A nanobody against the GIY-YIG domain of UvrC

The target was the GIY-YIG domain of UvrABC system protein C from Thermotoga sp.: EEPGVYIFKNKGVPIYIGKAKRLSSRLRSYLNPQTEKVFRIVEEADELETIVVMNEREAFILEANLIKKYRPKYNV

The starting binder was a nanobody (VHH): EVQLVESGGGLVQPGGSLTLSCAASGFPVSNYLMAWYRQAPGKKRELVAGINKDGTIYYMDSVKGRFTISRDNAKNSVYLQMNSLRAEDTAVYYCATIRVRPLSPYTLKLTRLWGQGTLVTVSS

In silico complex, binder last:
Amino acid sequence: EEPGVYIFKNKGVPIYIGKAKRLSSRLRSYLNPQTEKVFRIVEEADELETIVVMNEREAFILEANLIKKYRPKYNV
Amino acid sequence: EVQLVESGGGLVQPGGSLTLSCAASGFPVSNYLMAWYRQAPGKKRELVAGINKDGTIYYMDSVKGRFTISRDNAKNSVYLQMNSLRAEDTAVYYCATIRVRPLSPYTLKLTRLWGQGTLVTVSS
């Protein structure tokens, strides 16, 4: 419903970071994986954190900063 | 309440075949991501194959072409057909699904519901 950033984690370590226009819809799609990459992320993760932001522009900026900071293994 | 029970493991010669079964109770397998994992002694548990609720399937590279995952919704069961077995396929095989539990409005815990496992030994 709301725009934001989602962070898949394993034992406290971010393994994949993404953004969505609608967090709830994007997260439901991850629990029905369509690609090998998504299967691997969902099978490795033990936690999923979300951060709601005001709009898609803020989601884009936050995602970029978090990827730069954490360099998650599934973000190339 | 909710449970996964694996069966069908055993001793088989290299090149042989074996079918593993996973019977679920307490939830319909058709609504969840179902997967087979395996763990050889001294190794980490690894994903072997998965099937999501719409039928999309994933295999690890080393088993692709040899193993087939399938689901029977009427029997509430998931299967792993293993052909052309090799010594490196020796492991305890586990059926699993992902459970989602809210920790807070912004954080979800993703845990695995595991079966007890069934041992597959590939040996001469």
């Amino acid at each position: 419903e709301e725009p934001g950033v989602y962070i898949f984690k394993n034992k406290g370590v971010p393994i994949y970071i993404g953004k969505a226009k609608r967090l709830s819809s994007r997260l439901r799609s991850y629990l029905n994986p369509q690609t090998e990459k998504v299967f691997r992320i969902v099978e490795e993760a033990d936690e999923l954190e979300t951060i709601v932001v005001m709009n898609e522009r803020e989601a884009f900026i936050l995602e970029a900063n978090l990827i730069k900071k954490y360099r998650p293994k599934y973000n190339v | 309440e909710v449970q996964l029970v694996e069966s069908g493991g055993g001793l088989v010669q290299p090149g042989g075949s074996l079918t593993l079964s996973c019977a679920a109770s307490g939830f319909p397998v058709s609504n969840y991501l179902m997967a087979w994992y395996r763990q050889a002694p001294g190794k980490k548990r690894e994903l072997v194959a998965g099937i999501n609720k719409d039928g999309t399937i994933y295999y690890m590279d080393s088993v692709k072409g040899r193993f087939t995952i399938s689901r029977d919704n009427a029997k509430n069961s998931v299967y792993l057909q293993m052909n052309s077995l090799r010594a490196e396929d020796t492991a305890v095989y586990y059926c699993a699904t992902i459970r989602v539990r809210p920790l807070s409005p912004y954080t979800l815990k993703l845990t695995r519901l595991w079966g007890q496992g069934t041992l597959v030994t590939v040996s001469s």

The site had two parts. The binder's CDR2 and nearby residues covered the target's Asn32 to Thr35 loop and the following helix, which carried Glu36, Phe39, Arg40 and Glu43. CDR3 paired backbone to backbone with the target strand from Asp46 to Thr50. Numbering is sequential along each chain and follows no antibody scheme.

All structures and outcomes here were computed, and remain plausible predictions untested by experiment. Each step was compared with the best design up to that point, called the parent sequence.

Step 1. With K53P in CDR2, predicted binding was far weaker. Lys53 had rested against target Asn32 and hydrogen-bonded to it through the backbone, whereas the variant could not be placed reliably. Proline lacks an amide hydrogen and restricts the backbone, so it may have distorted the loop, though the loss of the lysine side chain could also have mattered.

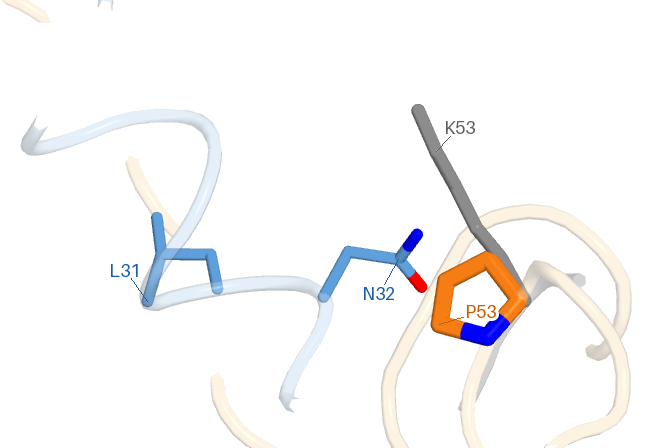
K53P laid onto the parent's pose near target Leu31 and Asn32, with the old side chain gray, the new one orange and target residues blue. Each close-up shows one of several predicted models, with close polar atoms joined by dashes; the text follows the consensus of the predictions, so the two can differ.

Step 2. L33Y in CDR1 left the prediction about level. Tyrosine lay against target Pro33 and Phe39, as leucine had, while binder Asn52 lost its hydrogen bond to target Asn32. This hydrophobic patch accommodated the larger ring but gave it no new partner.

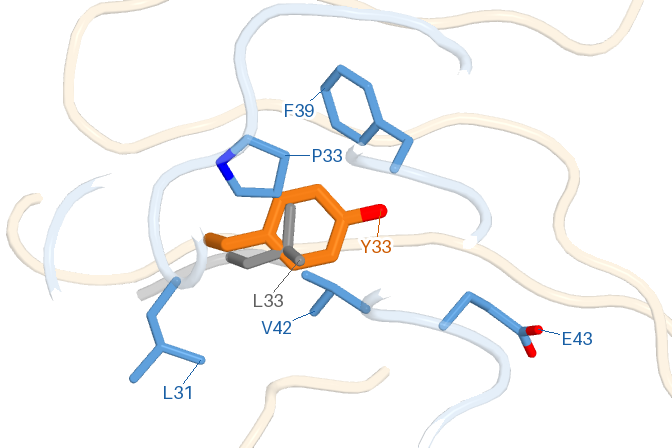
L33Y with target Leu31, Pro33, Phe39, Val42 and Glu43.

Step 3. R112K in CDR3 came out neither ahead nor behind in the prediction. Arginine had hydrogen-bonded to the backbone of target Val42, Glu43 and Ala45 at the end of the helix; lysine kept only the bond to Glu43. A positive charge near these carbonyls may have been enough.

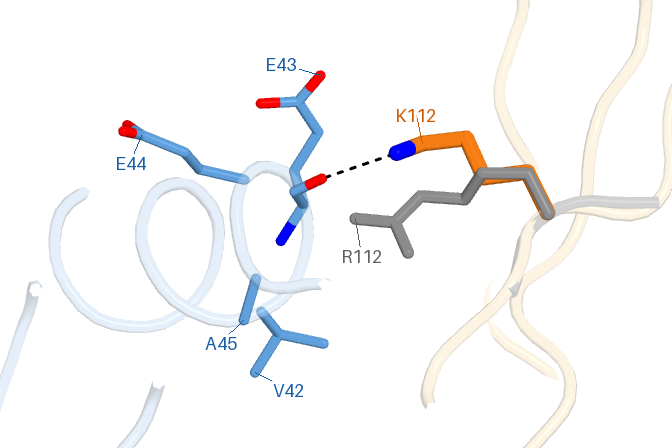
R112K beside target Val42, Glu43, Glu44 and Ala45.

Step 4. After D54Y in CDR2, predicted binding was essentially unchanged. Aspartate's hydrogen bonds to target Asn32 and Gln34 gave way to tyrosine packing against Asn32. Binder Asn52, Lys53 and Thr56 also lost hydrogen bonds to that loop. Either the packing compensated, or those bonds were worth little, as is common where water competes for them.

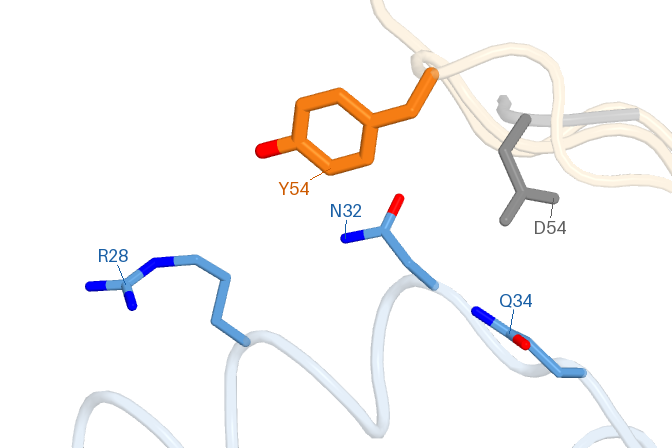
D54Y with target Arg28, Asn32 and Gln34.

Step 5. L110Y in CDR3 came out far behind in the prediction. Leucine had nestled among target Phe8, Ala45 and Asp46, its backbone bonded to that of Asp46. The variant had no dependable binding geometry. Tyrosine was probably too bulky for this spot and may have disturbed the strand pairing.

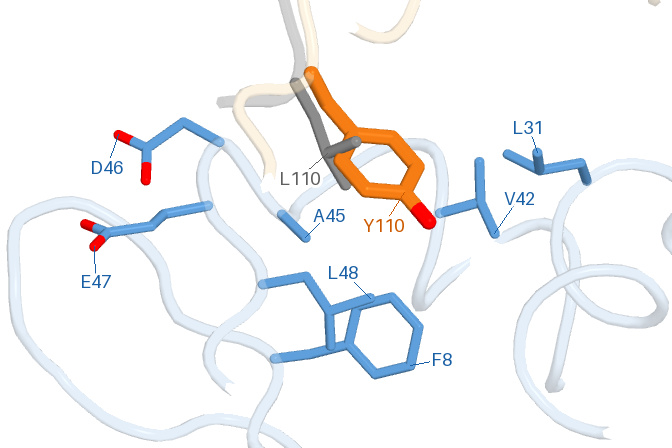
L110Y among target Phe8, Leu31, Val42 and Ala45 to Leu48.

Step 6. N52Y in CDR2 weakened predicted binding. Asparagine had fitted against target Asn32, hydrogen-bonding to it and to the backbone of Pro33. With tyrosine the binder's placement became uncertain, suggesting that a large ring could not stand in for a small amide so close to the loop.

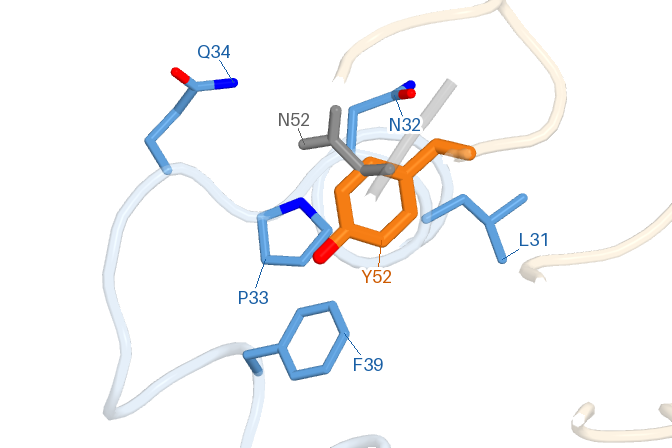
N52Y near target Leu31 to Gln34 and Phe39.

Step 7. N52L also came out behind in the prediction, with no trustworthy arrangement of the complex. Leucine is close to asparagine in size, but its side chain cannot form hydrogen bonds. Bulk alone therefore seemed an incomplete explanation, and the bond to the backbone of target Pro33 may have mattered.

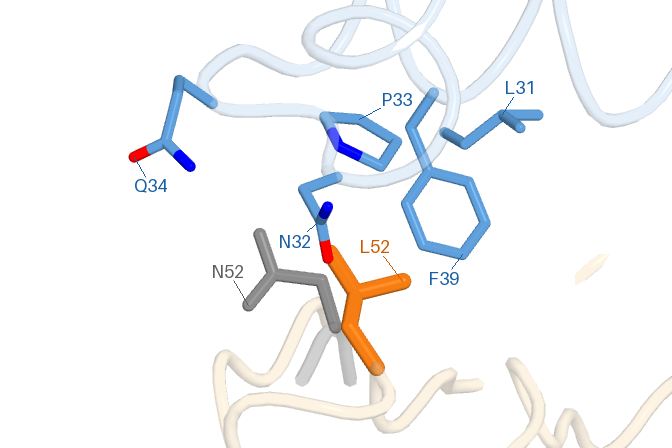
N52L near target Leu31 to Gln34 and Phe39.

Step 8. Predicted binding was far weaker with L110S, and the model did not settle on a pose. Serine could in principle keep the backbone bond to target Asp46, but offered little nonpolar surface to Phe8 and Ala45. Taken with the tyrosine result, this pointed to a need for a medium-sized hydrophobic side chain.

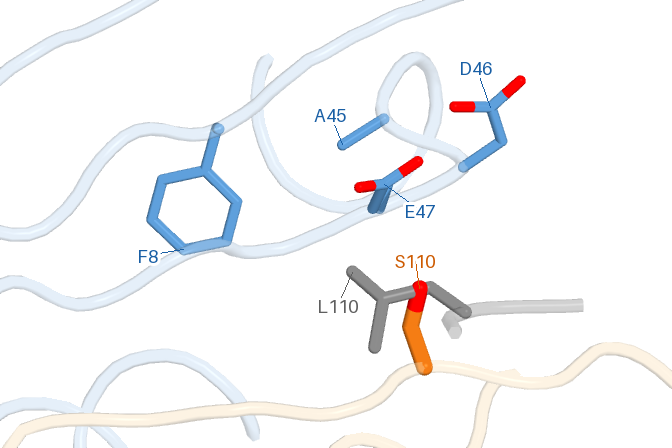
L110S laid onto the parent's pose, with target Phe8, Ala45, Asp46 and Glu47.

Step 9. Y58V in CDR2 made little difference to the prediction. Tyrosine had touched target Glu36 and Phe39 and hydrogen-bonded to Arg40. Valine gave up that bond but added contacts with Gln34 and Thr35. Binder Leu47 shifted from target Glu43 to Phe39, and binder Asn52 gained a bond to the backbone of target Asn32. Gains and losses apparently balanced.

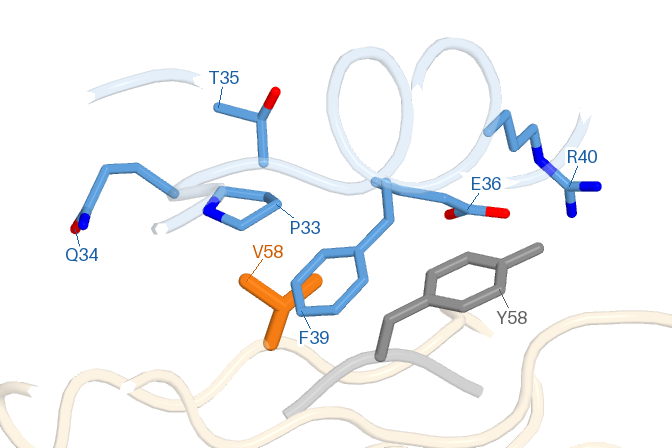
Y58V with target Pro33 to Glu36, Phe39 and Arg40.

Step 10. Y58I likewise finished about even in the prediction. Isoleucine met target Thr35, Glu36 and Phe39 without bonding to Arg40, and binder Leu47 lost contact with target Glu43. Position 58 thus seemed to tolerate a purely nonpolar side chain.

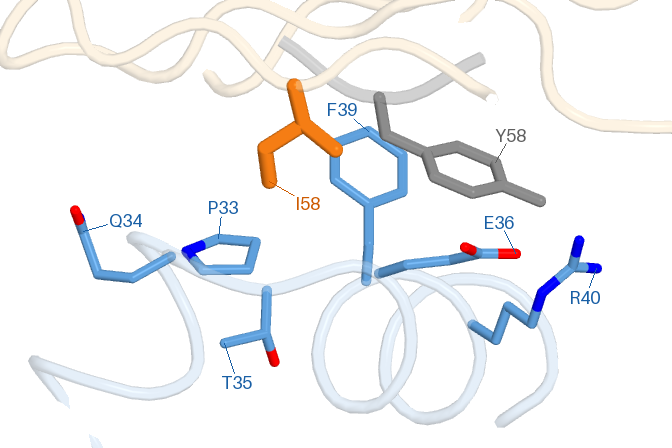
Y58I with target Pro33 to Glu36, Phe39 and Arg40.

Step 11. N52F gave weaker predicted binding, and its contacts could not be assigned with confidence. Like tyrosine and leucine, phenylalanine removed the compact amide that had bonded to target Asn32 and Pro33, the simplest likely explanation for all three results.

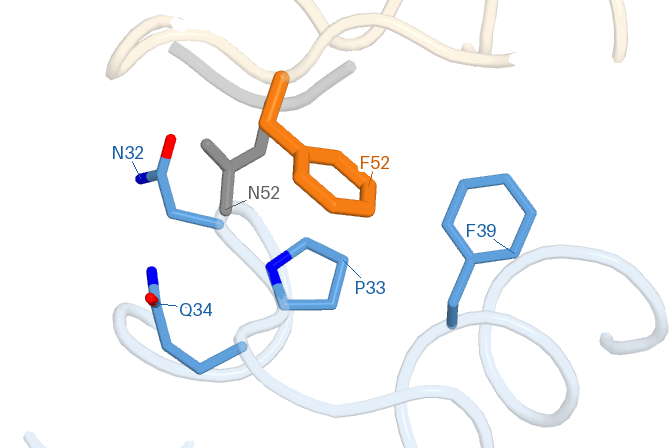
N52F beside target Asn32, Pro33, Gln34 and Phe39.

Step 12. K53H fell far behind in the prediction. Lysine's contact with target Asn32 gave way to an ill-defined complex. Histidine retains the backbone amide hydrogen, so its absence in proline could not account for both results. Lysine's flexibility or charge may have been important.

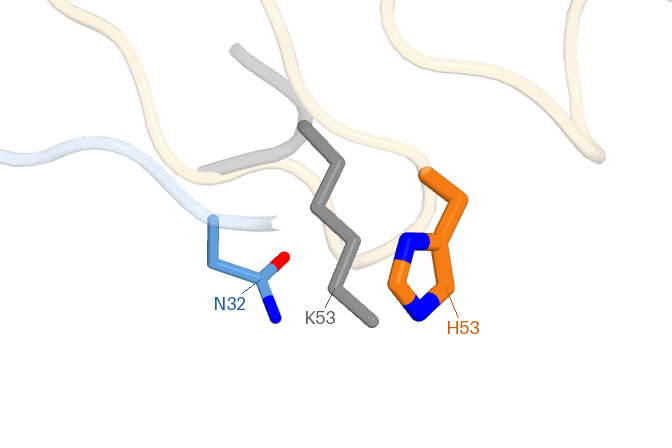
K53H beside target Asn32.

Step 13. With Y58F, predicted binding was far stronger, and the variant became the parent sequence. Removing the hydroxyl cost the bond to target Arg40, but the ring now lay along Pro33, Gln34 and Thr35 as well as Glu36 and Phe39. Binder Leu47 gained packing with target Phe39, and binder Asn52 with target Pro33, while binder Thr56 and Val100 lost touch with target Gln34 and Leu31, respectively. The ring probably seated more fully without its hydroxyl, reaching Pro33 as neither valine nor isoleucine had.

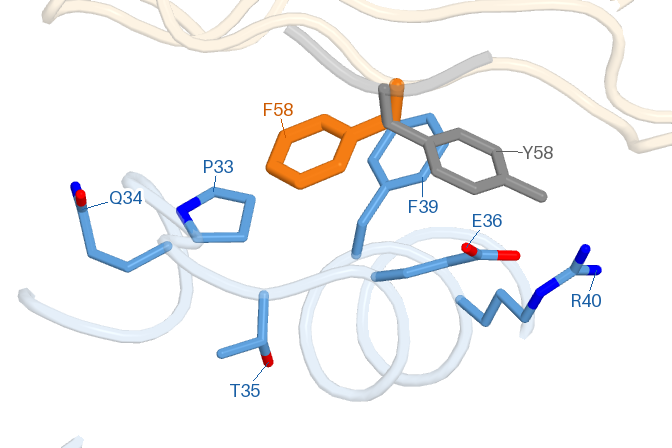
Y58F with target Pro33 to Glu36, Phe39 and Arg40.

Step 14. K53P, now made alongside Phe58, again came out far behind in the prediction. This time a pose emerged, in which proline touched target Asn32 without the backbone hydrogen bond. Binder Asn52 and Asp54 also lost their bonds to Asn32, and binder Leu47 left target Glu43. Renewed contacts by binder Thr56 and Val100 did not compensate. Since step 4 had shed similar bonds harmlessly, lysine probably contributed something more, perhaps to loop shape.

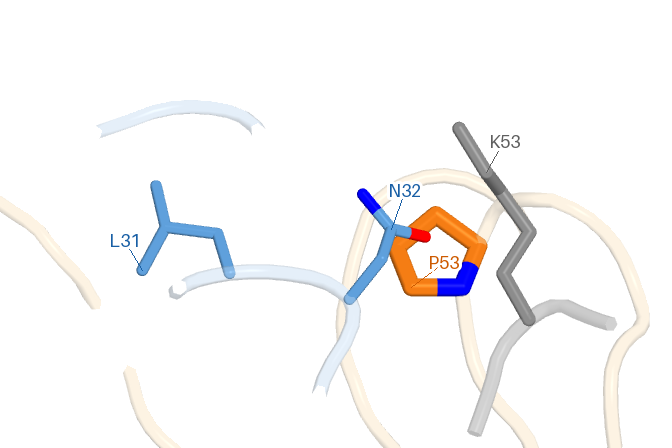
K53P near target Leu31 and Asn32.

Step 15. I57T in CDR2 came out ahead in the prediction and joined Y58F in the parent sequence. Neither side chain made steady contact with the target, so the effect was presumably indirect. Binder Lys64 gained a salt bridge to target Glu36, while binder Asn52 lost its bond to target Asn32 and its packing against Pro33. The charge pair may have supplied the gain, but the contacts did not show how threonine promoted it.

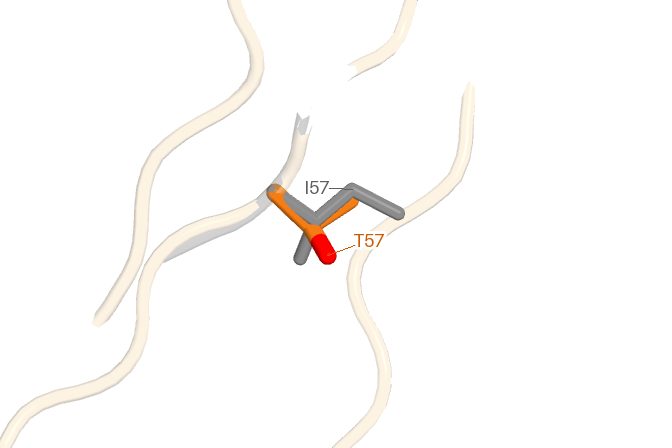
I57T, with no target residue close enough to be drawn.

Step 16. D54H left predicted binding much as it was and was not carried forward. Histidine kept a hydrogen bond to target Asn32 but lost the one to Gln34. As with tyrosine, neither that bond nor aspartate's negative charge appeared essential.

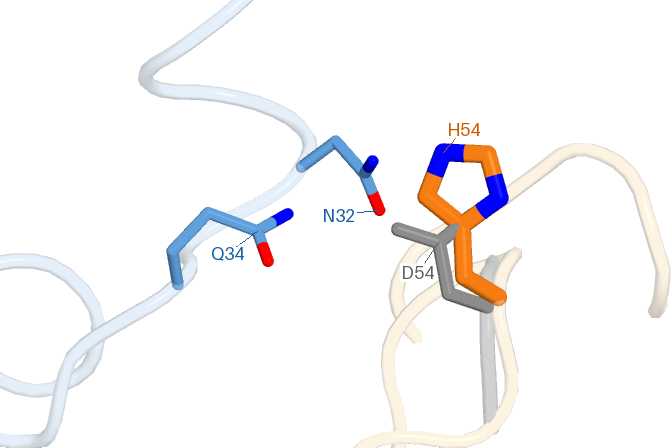
D54H beside target Asn32 and Gln34.

The best design was I57T/Y58F, which had a confidently modelled interface and far stronger predicted binding than the start: EVQLVESGGGLVQPGGSLTLSCAASGFPVSNYLMAWYRQAPGKKRELVAGINKDGTTFYMDSVKGRFTISRDNAKNSVYLQMNSLRAEDTAVYYCATIRVRPLSPYTLKLTRLWGQGTLVTVSS

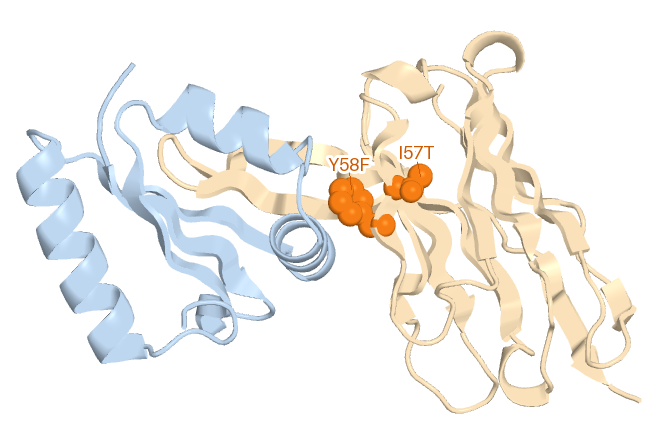
The final complex, with the target pale blue, the binder pale orange and the I57T/Y58F side chains as orange spheres.

Against the target's loop and helix, the predictions favored phenylalanine at binder position 58, spanning target Pro33 to Glu36 and Phe39, over tyrosine or smaller branched side chains. Beside it they favored Thr57, which came with a salt bridge from binder Lys64 to target Glu36. They also favored keeping the small amide of Asn52 and the flexible Lys53 next to target Asn32, and Leu110 against target Phe8, where CDR3 paired with the strand. Binder positions 33, 54 and 112 accepted the substitutions tried without benefit. The changes to avoid, by these predictions, were aromatic or hydrophobic residues at 52, proline or histidine at 53, and either a bulky ring or a small polar side chain at 110.